# Nanobody design against a DUF4326 domain-containing protein

Target, a DUF4326 domain-containing protein: MPAAPATAPHRVQLKRIKGWKMPENTVKIDRTTRWGNPFTPAACGSVAAAVANHAAWMKGALAAPDGAVPPSVEEIRGALRGRHLACWCALNGPCHADLMLKIANGR

Starting nanobody (VHH): QVQLVETGGGLVQPGGSLRLSCTASGFTFSDEYMTWYRQAPGKQRELVAVISSNGGYTNYTDSVRGRFTISRDNTKNMVYLQMNSLKPEDTAVYYCNVMVELSWGQGTQVTVSS

Predicted complex (target, then binder):
């Protein structure tokens, strides 16, 4: 088979339902992994605020709870380039996966 | 390439108002969440406000909620920050940014002093 066709790396929504399986070529980036967003919606007041704080943290503009250091661009590219990124966030709303996809697959 | 140009800063007395503007280019503006950040002397940049791609969602850091309003005009590729009831602690360089961009523009200085 040639390289995986047409499907550019994209977000996948994790689900807790019987029979659901993670698609191939997909990496979980929720808070159980090093790729997670340390800013919770509860602490930030909304999902969108938590995602904005994650972006600020990735840019060096905001310190995370407990002093967590964001993964480097090199680490993100090495692990996540070309992979779908799975998180619990609804696909029609903001998610830190959007920034992580851009970093992983950018030049 | 992404370009973000902040304008509208200045010197204002406590209780005054300013309106910041940000002109964006080099990306599909209407697809992206936009943010305002600020950096006071000797401090890290902090998030001030966020706005969704269509403007339907906004949020603010607690210290500016009720005083600052973020808005956008997708036909002009502009994002704005209306700052009312300004306080000395609002003194900072203000930056706009697209959520997925790692670099920063020059920013615009806001100084609140009597």
């Amino acid at each position: 088979m040639p390289a995986a066709p047409a499907t550019a790396p994209h977000r996948v929504q994790l689900k807790r339902i019987k029979g659901w399986k993670m698609p191939e070529n997909t990496v979980k980036i929720d808070r159980t992994t090093r790729w997670g967003n340390p800013f919770t919606p509860a602490a930030c007041g909304s999902v969108a605020a938590a995602v904005a704080n994650h972006a600020a943290w990735m840019k060096g503009a905001l310190a995370a709870p407990d002093g967590a250091v964001p993964p480097s661009v090199e680490e993100i590219r090495g692990a996540l380039r070309g992979r779908h990124l799975a998180c619990w966030c609804a696909l029609n709303g903001p998610c830190h996966a959007d920034l992580m996809l851009k970093i992983a697959n950018g030049r | 390439q992404v370009q973000l140009v902040e304008t509208g800063g200045g010197l204002v007395q406590p209780g005054g108002s300013l309106r910041l503007s940000c002109t964006a280019s080099g990306f599909t503006f209407s697809d992206e969440y936009m943010t305002w950040y600020r950096q006071a002397p000797g401090k890290q940049r902090e998030l001030v406000a966020v706005i969704s791609s269509n403007g339907g969602y906004t949020n603010y850091t607690d210290s500016v909620r009720g005083r600052f309003t973020i808005s956008r005009d997708n036909t002009k590729n502009m994002v704005y920050l209306q700052m009312n009831s300004l306080k000395p602690e609002d003194t900072a360089v203000y930056y706009c940014n697209v959520m997925v961009e790692l670099s920063w523009g020059q920013g615009t200085q806001v100084t609140v002093s009597s």

The target site is largely helical. One stretch, from Ser46 to Ala63, is rich in alanine and includes Val51 and Lys59. Another presents Pro94, Asp98, Leu99, Lys102 and Ile103. Numbering is sequential along each chain.

The starting binder, the first lead, meets both stretches with CDR3 residues 98 to 102. In CDR1, Glu32 forms a salt bridge with target Lys102 and Tyr33 rests on target Pro94. CDR2 covers the area around target Ser46, and framework residues lie against target Ala52, Ala56, Lys59 and Ala61.

All structures and binding effects here are computed from modelled interfaces, not measured.

## Trial 1: Tyr57→Ile

Per the model, Tyr57→Ile improves binding over the starting design, and the variant becomes the current lead. The CDR2 tyrosine packs against target Ser46 and Ala48 and hydrogen-bonds to Ser46 and the Ala49 backbone, while isoleucine makes no lasting contact. Elsewhere, binder Arg45 gains a backbone hydrogen bond with target Ala61, and binder Val100 leaves target Leu99. The binder may settle better without the ring, though the contacts do not clearly explain the gain.

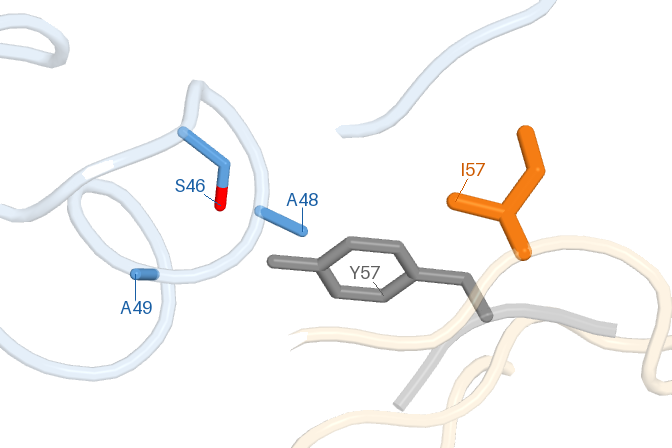
Tyr57→Ile near target Ser46, Ala48 and Ala49, with the old side chain gray, the new one orange and target residues blue. Each close-up shows one of several predicted models, with close polar atoms joined by dashes; the discussion ignores those that don't recur across predictions.

## Trial 2: Tyr33→Glu/Met99→Glu/Val100→Asp/Leu102→Glu

Once Tyr33→Glu/Met99→Glu/Val100→Asp/Leu102→Glu is made, the predicted grip is far looser than the current lead's, with no reliable pose. Four carboxylates replace side chains that pack on the target, including its nonpolar Val51, Pro94 and Ile103. Burying that charge is probably costly, but no single mutation can be blamed.

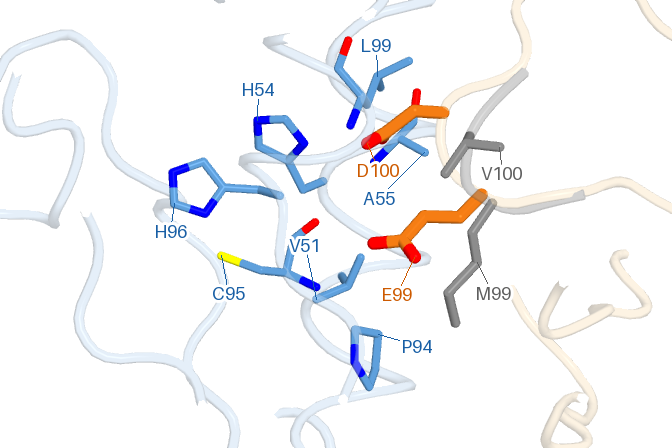
Met99→Glu and Val100→Asp overlaid on the lead's pose, with target Val51, His54, Ala55, Pro94, Cys95, His96 and Leu99.

## Trial 3: Tyr33→Met

Tyr33→Met is expected to weaken the complex greatly, and the model cannot place the variant with confidence. The tyrosine lies against target Ala48 and Pro94. Aromatic rings stack well on proline, and flexible methionine, though hydrophobic, probably cannot replace that flat face.

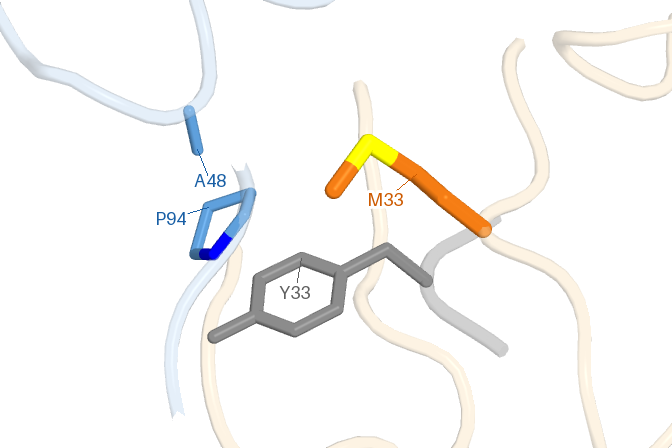
Tyr33→Met beside target Ala48 and Pro94.

## Trial 4: Val100→Thr

Modelled binding rises sharply after Val100→Thr, which is carried forward. Valine packs on target Asp98, whereas threonine only grazes target Asp98, Leu99 and Lys102. Binder Tyr37 gains packing on target Ala52, binder Val98 regains a backbone hydrogen bond to target Lys59, and binder Met99 loses target Ala48. Threonine keeps valine's branched shape but swaps a methyl for a hydroxyl, which plausibly suits the charged neighbours.

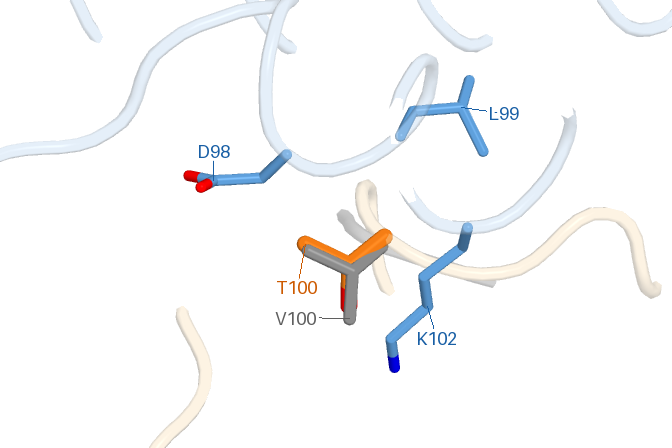
Val100→Thr among target Asp98, Leu99 and Lys102.

## Trial 5: Ile57→Tyr/Thr58→Lys/Met99→Asp/Thr100→Val

With Ile57→Tyr/Thr58→Lys/Met99→Asp/Thr100→Val, the binder is predicted to hold far more loosely than the current lead, and no dependable pose emerges. The set undoes both earlier gains, adds a lysine at a position without steady contact, and puts a charge where methionine packs on target Val51 and Ala52. These effects cannot be separated.

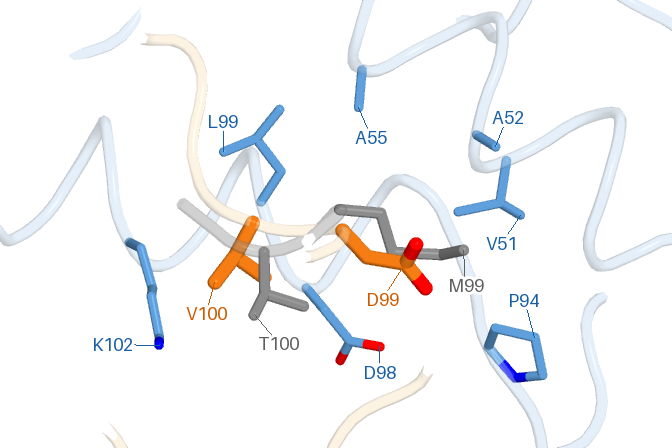
Met99→Asp and Thr100→Val overlaid on the lead's pose, with target Val51, Ala52, Ala55, Pro94, Asp98, Leu99 and Lys102.

## Trial 6: Met99→Phe/Thr100→Tyr/Glu101→Met/Leu102→Val

Met99→Phe/Thr100→Tyr/Glu101→Met/Leu102→Val is expected to destabilize the complex severely, leaving its pose uncertain. Two rings enter CDR3, the glutamate that pairs with target Lys102 is removed, and the leucine on target Leu99 and Ile103 is shortened. Crowding is one possible cause.

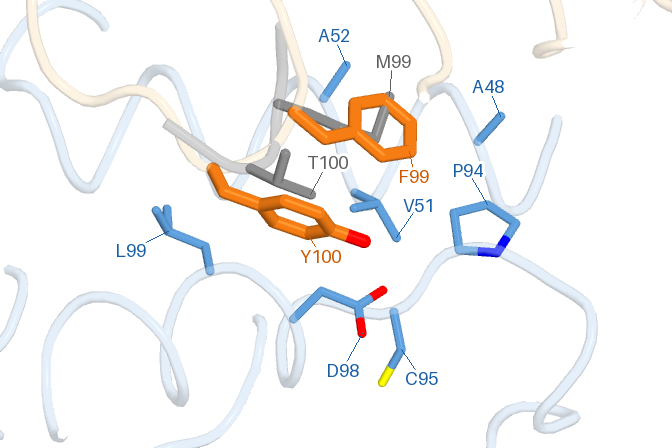
Met99→Phe and Thr100→Tyr overlaid on the lead's pose, with target Ala48, Val51, Ala52, Pro94, Cys95, Asp98 and Leu99.

## Trial 7: Glu101→Asp

Computed binding moves upward after Glu101→Asp, making this the current lead. The shorter acid gives up the salt bridge with target Lys102 but keeps the backbone hydrogen bond to target Lys59, and binder Thr100 now packs on target Asp98. A better-seated loop may be worth more than that salt bridge.

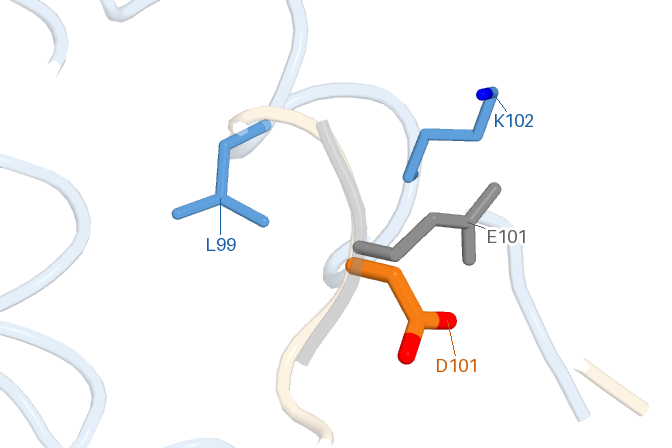
Glu101→Asp near target Leu99 and Lys102.

## Trial 8: Asn97→Ser

After Asn97→Ser, the predicted grip is about as tight as before, so the current lead stays. Both small polar side chains hydrogen-bond to target Lys59 from the base of CDR3, which fits an even exchange.

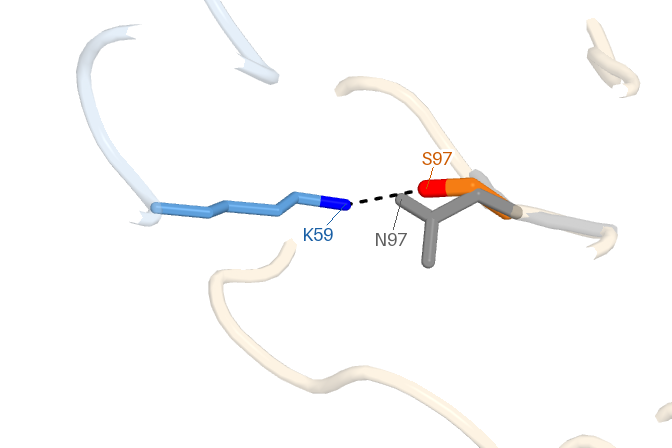
Asn97→Ser beside target Lys59.

## Trial 9: Thr35→Tyr

Thr35→Tyr is expected to weaken the complex drastically, with no trustworthy pose. The CDR1 threonine only brushes target Ala52. The gap beside that helix is probably too narrow for a ring.

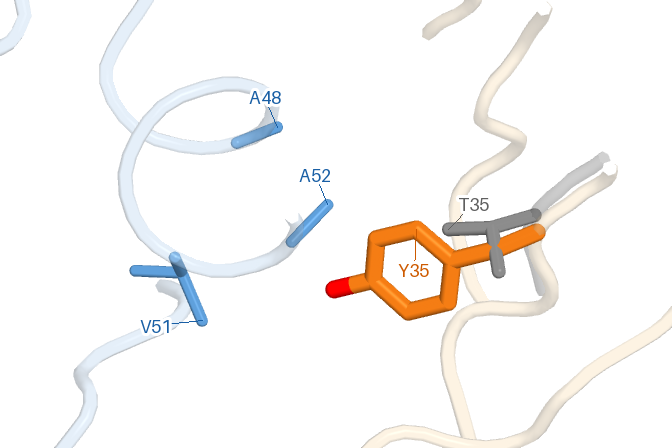
Thr35→Tyr facing target Ala48, Val51 and Ala52.

## Trial 10: Thr35→Val/Asn97→Ser/Val98→Leu/Met99→Leu

Per the model, Thr35→Val/Asn97→Ser/Val98→Leu/Met99→Leu raises binding, and all four mutations join the current lead. Binder Val35, threonine's nonpolar counterpart, now packs on target Ala52. Binder Leu99 takes over methionine's contacts with target Val51 and Ala52. Binder Ser97 keeps the hydrogen bond to target Lys59, while binder Leu98 loses its backbone bond to that lysine and only skims it. Snugger nonpolar packing may help, but this trial cannot apportion the credit.

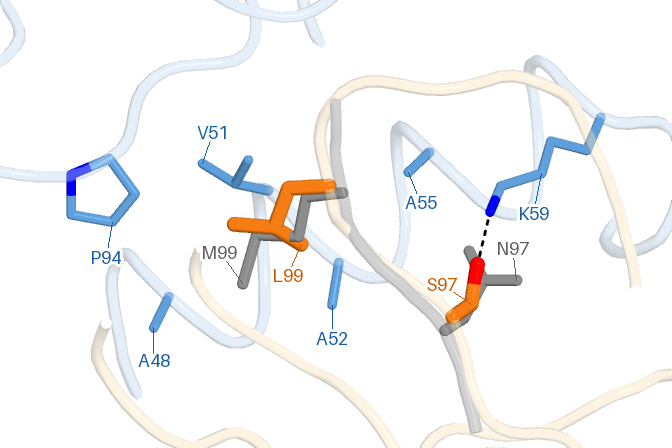
Met99→Leu and Asn97→Ser with target Ala48, Val51, Ala52, Ala55, Lys59 and Pro94.

## Trial 11: Leu99→Gly

Once Leu99→Gly is made, the modelled hold is far looser than the current lead's. Packing on target Val51 and Ala52 gives way to faint contact with target Ala55 and Leu99, and binder Tyr33 loses target Ala48. Glycine probably leaves a cavity and makes the loop more flexible.

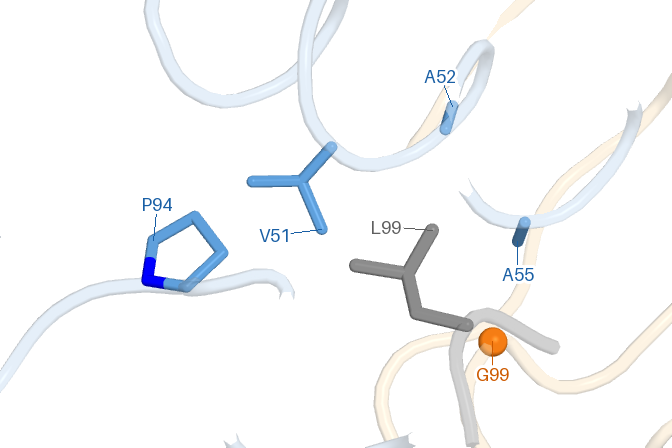
Leu99→Gly with target Val51, Ala52, Ala55 and Pro94.

## Trial 12: Ser97→Asn

Ser97→Asn is expected to weaken the complex, so serine stays. Both residues hydrogen-bond to target Lys59, so the contacts do not explain the drop. The exchange is neutral in trial 8, which suggests that the smaller serine helps only alongside the other mutations of trial 10.

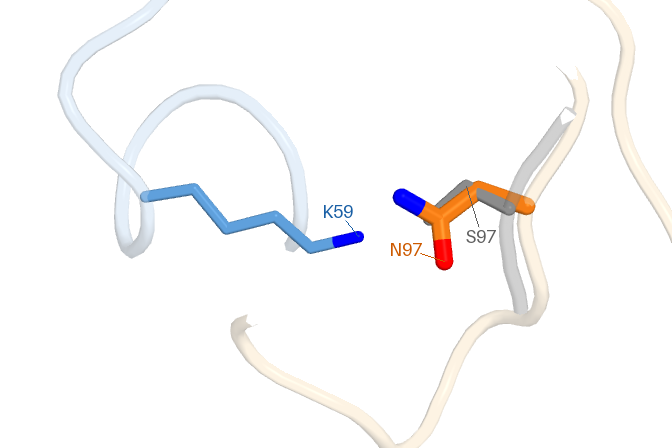
Ser97→Asn beside target Lys59.

## Trial 13: Asp101→Phe

Predicted binding falls below the current lead's after Asp101→Phe. The backbone hydrogen bond to target Lys59 survives, and the ring finds no new partner. This position may prefer a small polar group, although the unchanged contacts leave the cause open.

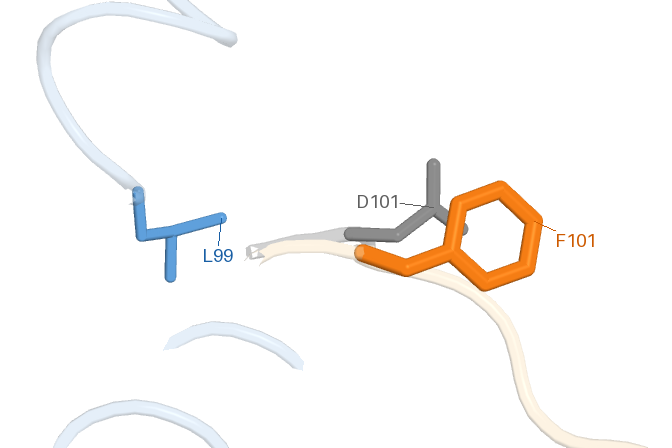
Asp101→Phe near target Leu99.

## Trial 14: Val50→Leu/Leu99→Phe/Thr100→Phe/Asp101→Trp

With Val50→Leu/Leu99→Phe/Thr100→Phe/Asp101→Trp, the computed grip is far looser, and the pose is unresolved. The CDR2 valine, lightly touching target Ala48 and Ala52, is enlarged, and CDR3 takes three consecutive aromatics. One replaces Thr100, which in the current lead packs on target Asp98 and hydrogen-bonds to target Lys102. The combined bulk probably does not fit.

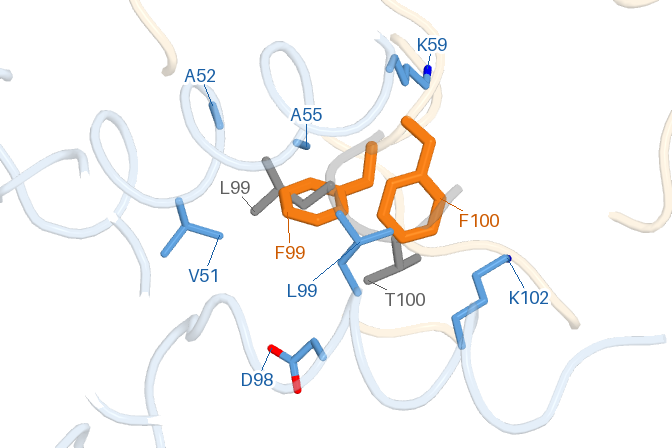
Leu99→Phe and Thr100→Phe with target Val51, Ala52, Ala55, Lys59, Asp98, Leu99 and Lys102.

## Trial 15: Thr100→Ser

Thr100→Ser is expected to give a weaker complex than the current lead. Serine still packs on target Asp98 but loses the hydrogen bond to target Lys102, while binder Val50 gains packing on target Ala48. Threonine's methyl may be what keeps the hydroxyl oriented.

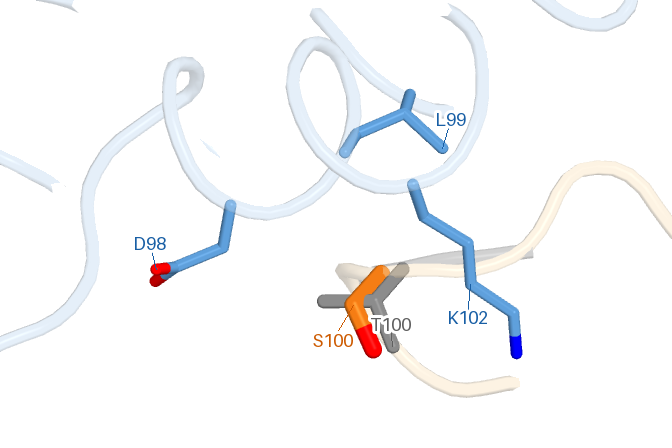
Thr100→Ser among target Asp98, Leu99 and Lys102.

## Trial 16: Asn59→Gln

Per the model, Asn59→Gln moves binding neither up nor down, and it is not adopted. The CDR2 asparagine grazes target Ser46 and Ala48, and the longer glutamine packs on Ser46. Extra contact at this edge seems to add little.

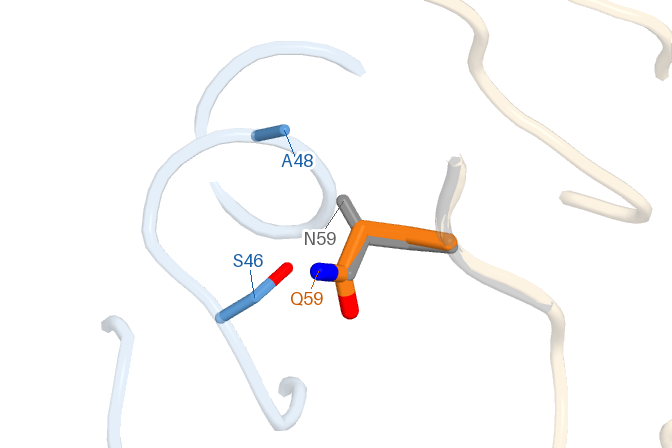
Asn59→Gln near target Ser46 and Ala48.

## Trial 17: Ser97→Glu

After Ser97→Glu, the binder is predicted to hold more loosely than the current lead, even though the hydrogen bond to target Lys59 becomes a salt bridge. As with asparagine, the larger side chain may fit poorly, and stripping water from a carboxylate could cost more than the pairing returns.

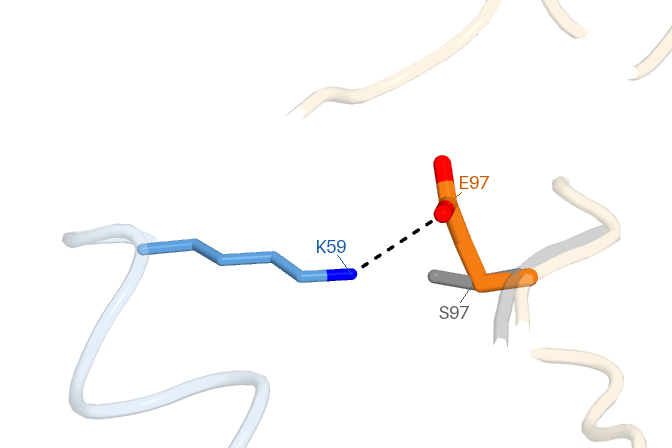
Ser97→Glu beside target Lys59.

## Trial 18: Glu32→Tyr

Glu32→Tyr is expected to weaken the complex greatly. The salt bridge with target Lys102 disappears, and tyrosine makes no stable contact in its place. Unlike the bridge given up at binder position 101, this charge pair appears to be an anchor.

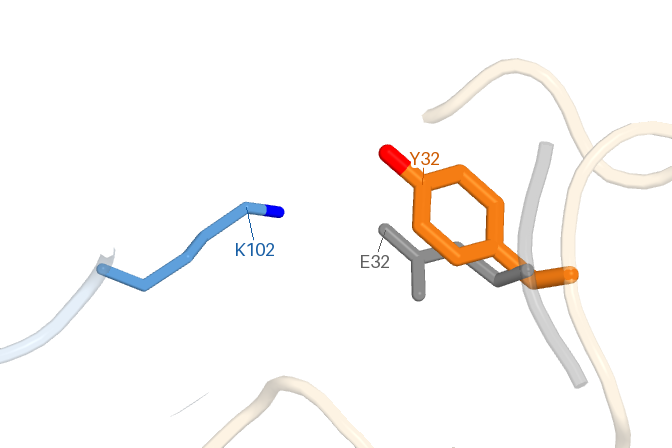
Glu32→Tyr near target Lys102.

## Trial 19: Thr100→Gln

Modelled binding drops steeply after Thr100→Gln, so threonine stays. Packing on target Asp98 persists, the hydrogen bond to target Lys102 now involves the backbone, and binder Leu99 gains target Pro94. These contacts do not account for so large a loss, but the longer side chain may strain the loop.

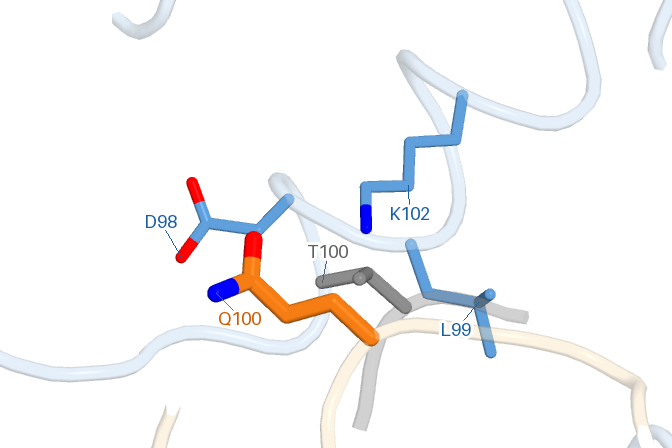
Thr100→Gln among target Asp98, Leu99 and Lys102.

## The resulting design

The best design overall is the lead from trial 10, carrying Thr35→Val/Tyr57→Ile/Asn97→Ser/Val98→Leu/Met99→Leu/Val100→Thr/Glu101→Asp. It is predicted to bind far better than the start, with a confidently modelled interface.

Final sequence: QVQLVETGGGLVQPGGSLRLSCTASGFTFSDEYMVWYRQAPGKQRELVAVISSNGGITNYTDSVRGRFTISRDNTKNMVYLQMNSLKPEDTAVYYCSLLTDLSWGQGTQVTVSS

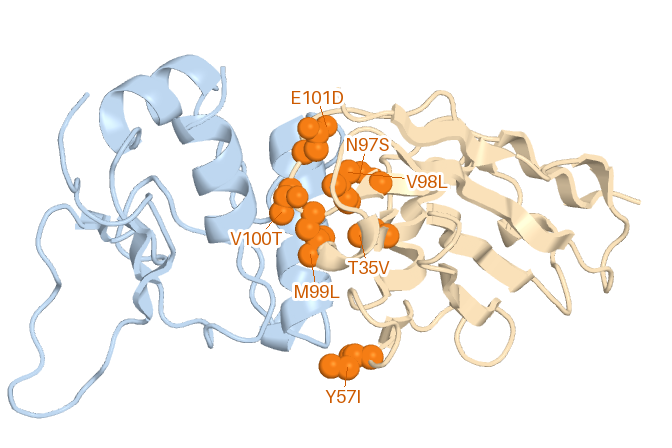
The whole final complex, with the target pale blue, the binder pale orange and side chains that differ from the start as orange spheres.

## What this target wants from a binder

The predictions favor compact nonpolar side chains against the target's alanine-rich helix, with binder Leu99 on target Val51 and Ala52 and binder Val35 on Ala52. They also favor an aromatic ring at binder position 33, over target Ala48 and Pro94. Binder Leu102 covers target Met58, Lys59, Leu99 and Ile103, and framework Tyr37, Gln44, Arg45, Leu47 and Trp104 extend the interface, though none of these is tested alone.

The two target lysines are the main polar partners. For target Lys102, the model prefers an acid at binder position 32 and threonine at 100, where valine, serine and glutamine all fare worse. For target Lys59, it prefers a small serine at binder position 97, with a backbone hydrogen bond from a short aspartate at 101.

The predictions argue against a ring at binder position 35 or 101, glycine at 99, and clusters of acids or aromatics in CDR3. Added contact is no guarantee either: isoleucine at binder position 57 outperforms a well-connected tyrosine, and serine at 97 outperforms a salt-bridging glutamate.